# Editing an antibody Fv against a Paenibacillus DUF2577 protein

The starting design was an antibody Fv modelled against a DUF2577 domain-containing protein from Paenibacillus. All structures and binding changes here are computational predictions, not experimental observations.

Target: MLDVIKKAGIGAVEAGQPVQVQFGQVVSLQPLAVRLDQRLTLPSGALVVPESLAARVLAVGDSLILLRMQGGQSYVVLDRMVTP

Starting design: VH: QVQLQQSDAELVKPGASVKISCKASGYSIYDNDIHWVKQKPEQGLEWIGYILAMFDTAKYNEKFKGKATLTADKSSSTAYMQLNSLTSEDSAVYFCKMQPGDYWGQGTTLTVSS VL: DIVMTQSQKFMSTSLGNRVSVTCKASQNVNTNVAWFQQKPGQSPKTLIYSASKRHSGVPDRFTGSGSGTDFTLTINNVQSEDLAEYFCQQDLYEEPTFGGGTKLEIK

Binder residues are marked HC (heavy chain) or LC (light chain), and unmarked residues belong to the target. Numbering is sequential along each chain.

HC D33 in CDR-H1 hydrogen-bonded to the target strand at R39 and T41, while HC Y50, L52, M54 and F55 in CDR-H2 covered L40 through P43 and A46. In CDR-L3, LC L92 and Y93 rested on V60, and LC E94 paired backbones with V27. Each variant was compared with the baseline, the best design so far.

1. Introducing HC P100→K and LC Y93→F was predicted to raise binding. In CDR-H3, the proline had made no steady contact, whereas the lysine lay against R39 despite their like charges. HC D31 gained a salt bridge to R39, perhaps offsetting that repulsion. LC F93 still covered V60, so that contact needed no hydroxyl. Both edits entered the baseline.

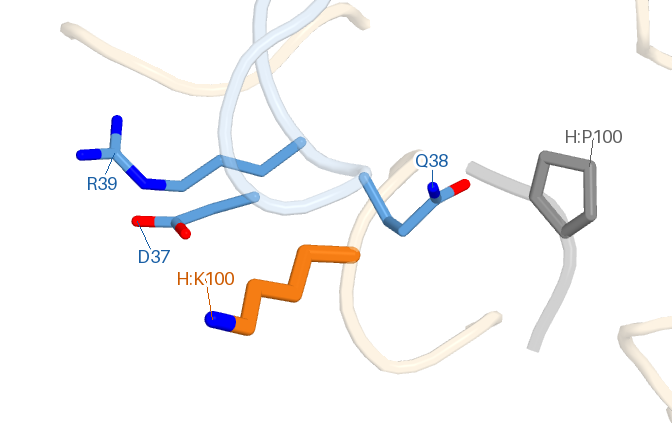
HC P100→K near D37, Q38 and R39, with the old binder laid onto the new pose (old side chain gray, new orange, target blue). Throughout, dashed lines are the polar contacts of just the one model drawn; the text counts only contacts that most of the models share.

2. With HC Y27→L, D31→T, Y50→F and M54→L, binding was expected to fall far below the baseline, and no reliable pose emerged. Threonine could not replace the salt bridge from HC D31 to R39, and HC Y50, which had leaned on T41, lost its hydroxyl. The other two residues had only grazed the target. No single edit could be blamed.

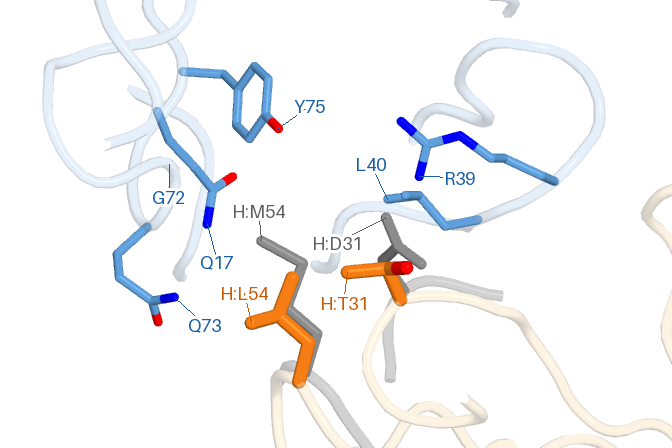
HC D31→T and M54→L laid onto the baseline pose, near Q17, R39, L40 and Q73.

3. Predicted binding under HC D33→I, L52→Q and F55→L with LC E94→D was severely impaired, leaving the pose uncertain. Isoleucine lacked the side-chain hydrogen bonding that HC D33 could offer T41. The other edits put a polar group against L40, shrank the cover over L42 and P43, and shortened the side chain beside V27 and S28.

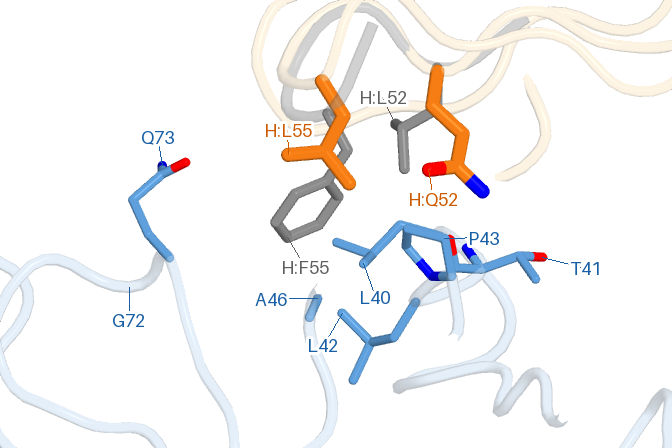
HC F55→L and L52→Q laid onto the baseline pose, near L40 through P43 and A46.

4. With HC Y30→T, HC N32→T and LC N30→R, the baseline was outperformed in predicted binding. In CDR-L1, the asparagine had only brushed G61. The longer, positive arginine lay along it, bonded to the V60 backbone and formed a salt bridge with D62. HC T32 added a hydrogen bond to the R39 backbone. These gains apparently outweighed losing the HC Y30 bond to Q73 and the HC D31 salt bridge. All three edits were kept.

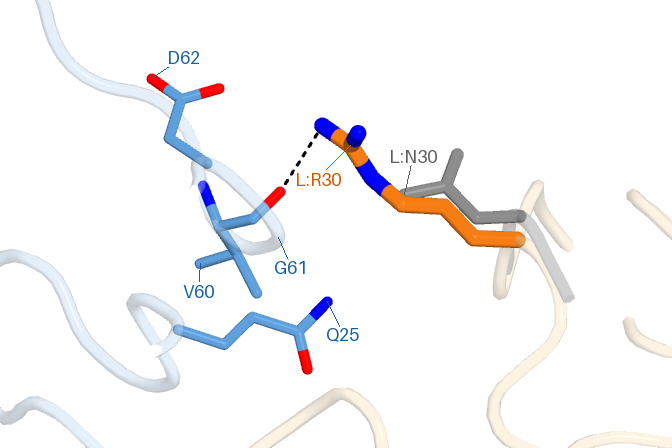
LC N30→R beside Q25, V60, G61 and D62.

5. Computed affinity after HC D33→G, HC L52→P, LC N32→Y and LC F93→L stood far below the baseline, with no dependable pose. Glycine removed the side chain facing T41, and proline may have distorted CDR-H2. The light-chain edits replaced the hydrogen-bond partner of Q25 and the ring on V60.

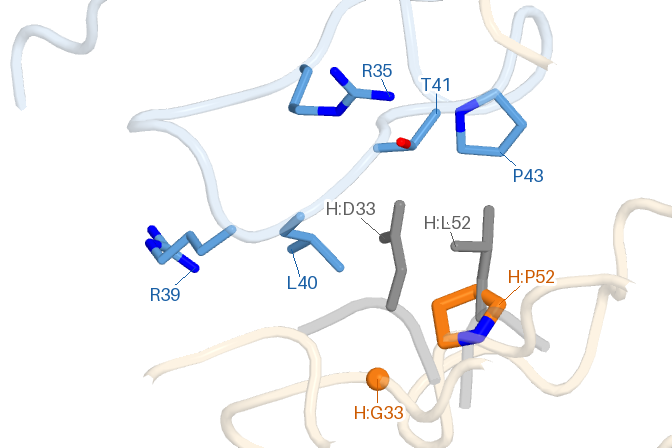
HC D33→G and L52→P laid onto the baseline pose, near R39, L40, T41 and P43.

6. Compared with the baseline, the binder carrying LC L92→N and E94→V showed a large loss of predicted affinity. Polar asparagine largely gave up the leucine's hydrophobic contact with V60. Valine still touched V27 but lost the backbone bond and the S28 contact, suggesting that CDR-L3 had shifted. LC R30 also lost its bridge to D62, and new salt bridges to R35 did not compensate.

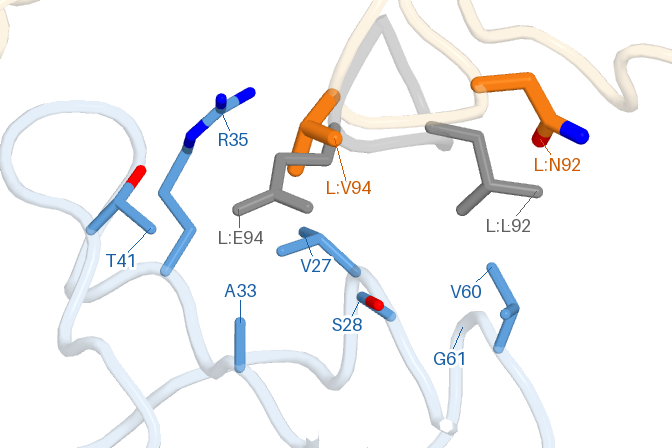
LC E94→V and L92→N near V27, S28, R35 and V60.

7. Introducing HC I34→M, L52→T, G101→P and D102→G was predicted to strengthen binding. Only HC T52 touched the target steadily, meeting L40 where leucine had met T41 and P43. HC T57 took over at P43, and HC K100 gained a hydrogen bond to Q38. The two CDR-H3 edits may have repositioned that lysine, though none was tested alone. This became the baseline.

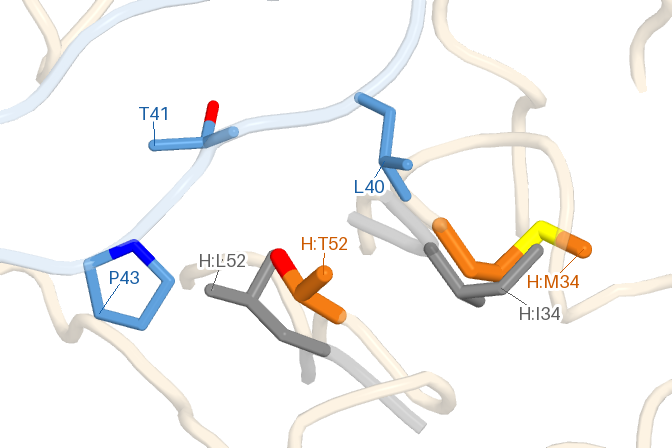
HC L52→T and I34→M, shown with L40, T41 and P43.

8. With HC T32→Y, T52→A and F55→L, binding was expected to drop sharply. Tyrosine lay against R39 but lost the threonine's bond to its backbone. Alanine scarcely reached L40, and leucine kept L42 and Q73 but released P43 and A46. The smaller CDR-H2 side chains probably left this mostly hydrophobic surface poorly covered.

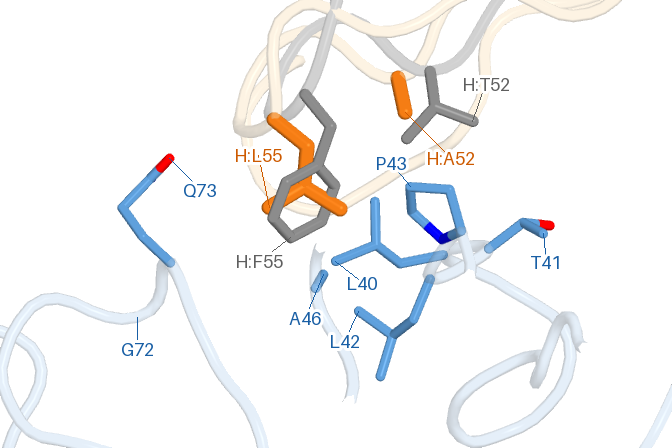
HC F55→L and T52→A near L40 through P43, A46 and Q73.

9. Predicted binding under HC K100→D and LC L92→Y was impaired. Aspartate might have seemed a better neighbor for R39, but it formed no salt bridge and lost the lysine's contacts with Q38. Tyrosine kept V60 and G61 and added a bond to the V60 backbone, while LC R30 lost its bridge to D62. Either loss could have mattered.

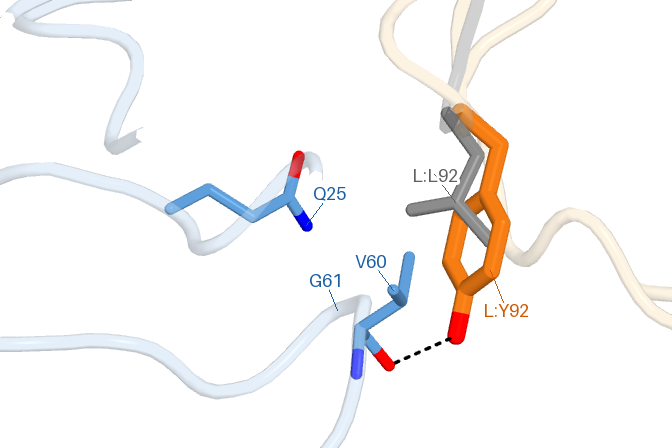
LC L92→Y beside Q25, V60 and G61.

10. With HC T32→K and LC E94→P, the baseline remained by far the better predicted binder. Lysine lost the bond to the R39 backbone and brought another positive charge near that arginine. Proline, which has no backbone NH, touched V27 but, like valine earlier, lost the backbone pairing and the S28 contact.

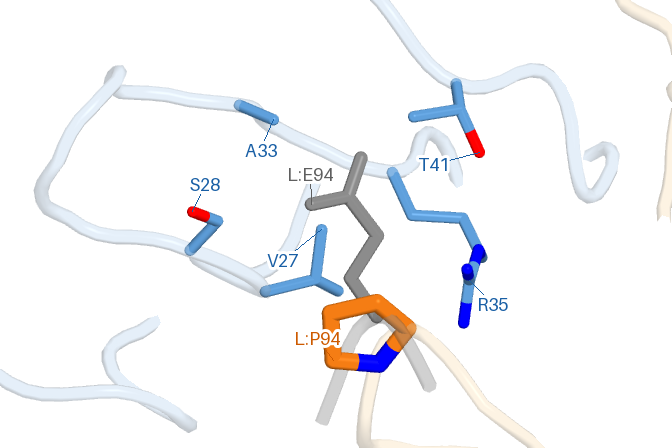
LC E94→P near V27, S28 and R35.

11. Computed affinity after HC T32→V, HC D33→Y and LC D91→E stood far below the baseline, and the binder could not be placed with confidence. Valine resembled threonine but had no hydroxyl for the R39 backbone, and tyrosine may have crowded T41. The longer glutamate may also have disturbed the backbone bond from LC D91 to R35.

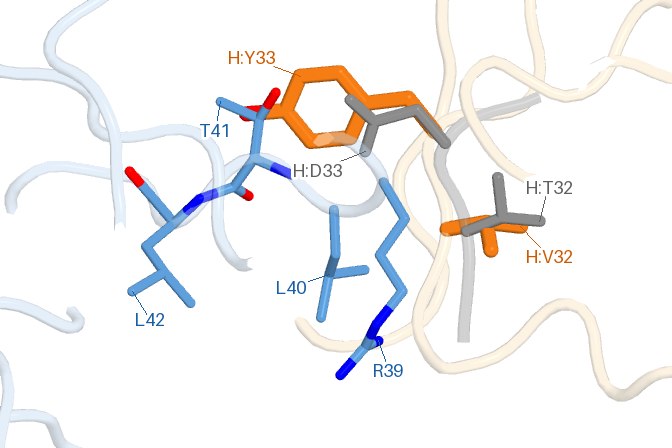
HC D33→Y and T32→V laid onto the baseline pose, near R39 through L42.

12. The binder carrying HC D33→N, HC T52→S and LC S50→E showed a loss of predicted affinity. Asparagine kept the aspartate's hydrogen bonds to R39 and T41, so these did not require a charge. Serine, lacking threonine's methyl, only skimmed L40. In CDR-L2, glutamate lost the serine's bond to Q38. HC K100 also lost its bond there, although LC N32 gained one.

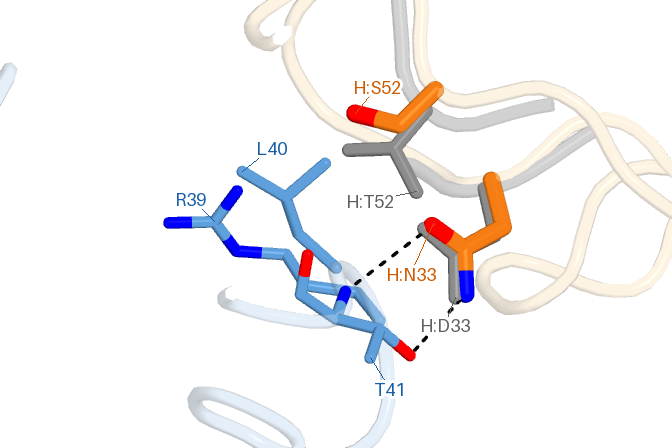
HC D33→N and T52→S beside R39, L40 and T41.

13. Introducing HC F55→K and LC L92→I was predicted to lower binding greatly, and no trustworthy pose was found. A flexible, charged lysine was probably a poor substitute for the ring on L42, P43 and A46. Isoleucine stayed hydrophobic, but its different branching could have altered the fit at V60 and G61.

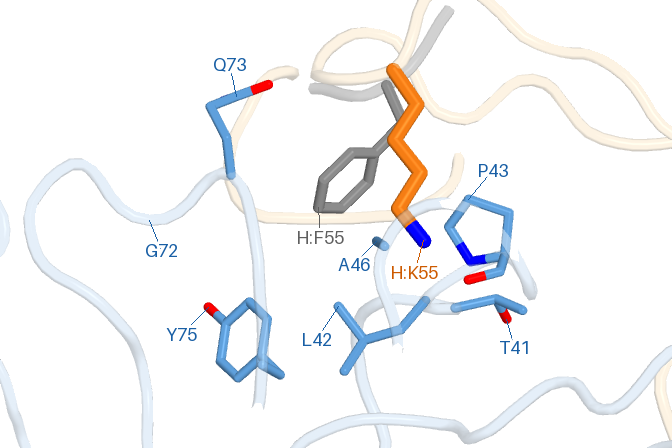
HC F55→K laid onto the baseline pose, near L42, P43, A46 and Q73.

14. With HC D33→E, HC T52→L and LC R30→N, binding was expected to decrease. Glutamate kept the strand hydrogen bonds and added a salt bridge to R35. Leucine returned to T41 and P43, while HC T57 lost P43. Asparagine gave up the arginine's bonds to V60 and D62, plausibly costing more than the new bridge supplied.

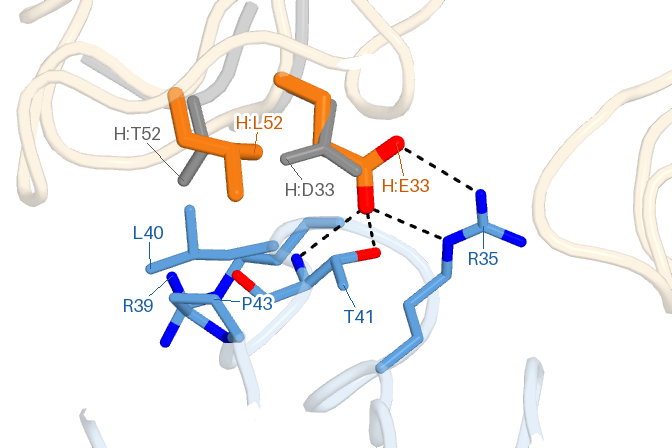
HC D33→E and T52→L near R35, R39, T41 and P43.

15. Predicted binding under HC D31→L, HC T52→Y and LC S50→L was badly impaired. The old residues had met R39, L40 and Q38, respectively, but the binder now sat differently. HC L31 reached S63 and M81 through T83, HC Y52 met Q25 and S63, and LC L50 touched V57. Tyrosine may have been too bulky for the original site.

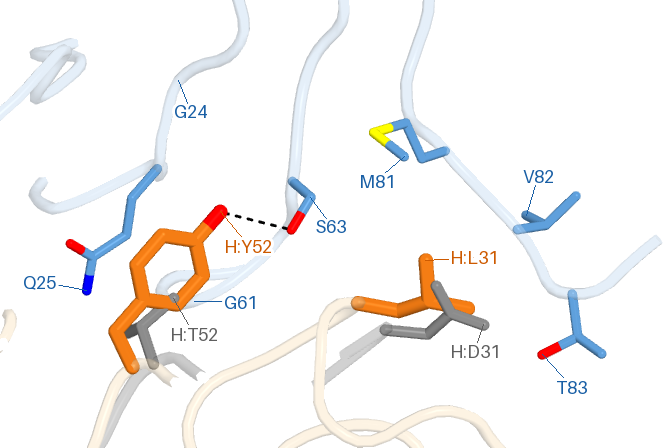
HC D31→L and T52→Y, with the old binder laid onto the new pose, near Q25, S63 and M81 through T83.

The best design was variant 7, which combined the edits of variants 1, 4 and 7. Its interface was modelled with confidence, and its predicted binding was far better than at the start.

Final design: VH: QVQLQQSDAELVKPGASVKISCKASGYSITDTDMHWVKQKPEQGLEWIGYITAMFDTAKYNEKFKGKATLTADKSSSTAYMQLNSLTSEDSAVYFCKMQKPGYWGQGTTLTVSS VL: DIVMTQSQKFMSTSLGNRVSVTCKASQNVRTNVAWFQQKPGQSPKTLIYSASKRHSGVPDRFTGSGSGTDFTLTINNVQSEDLAEYFCQQDLFEEPTFGGGTKLEIK

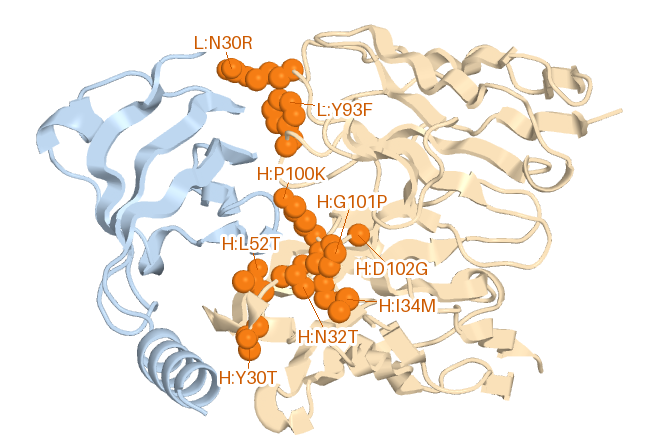
The final complex, with the target pale blue, the binder pale orange and side chains that differ from the start as orange spheres.

The predictions favored a binder that hydrogen-bonded along the target's R39–T41 strand and covered the hydrophobic surfaces nearby. Along the strand, they favored threonine at HC 32 and aspartate at HC 33, where asparagine and glutamate also kept the bonds, though in weaker-ranked variants. HC T52 suited L40, the HC F55 ring suited L42, P43 and A46, and HC K100 and LC S50 offered polar groups to Q38. On the light chain, they favored arginine at LC 30 for D62, hydrophobic L92 and F93 on V60, and E94 with its backbone paired to V27.

Because edits always came in groups, these preferences remain inferences. The predictions argued against nonpolar or bulky residues at HC 32 and 33, a smaller or charged residue at HC 55, and changes that broke the LC 94 backbone pairing. New contacts generally did not make up for losing these established ones.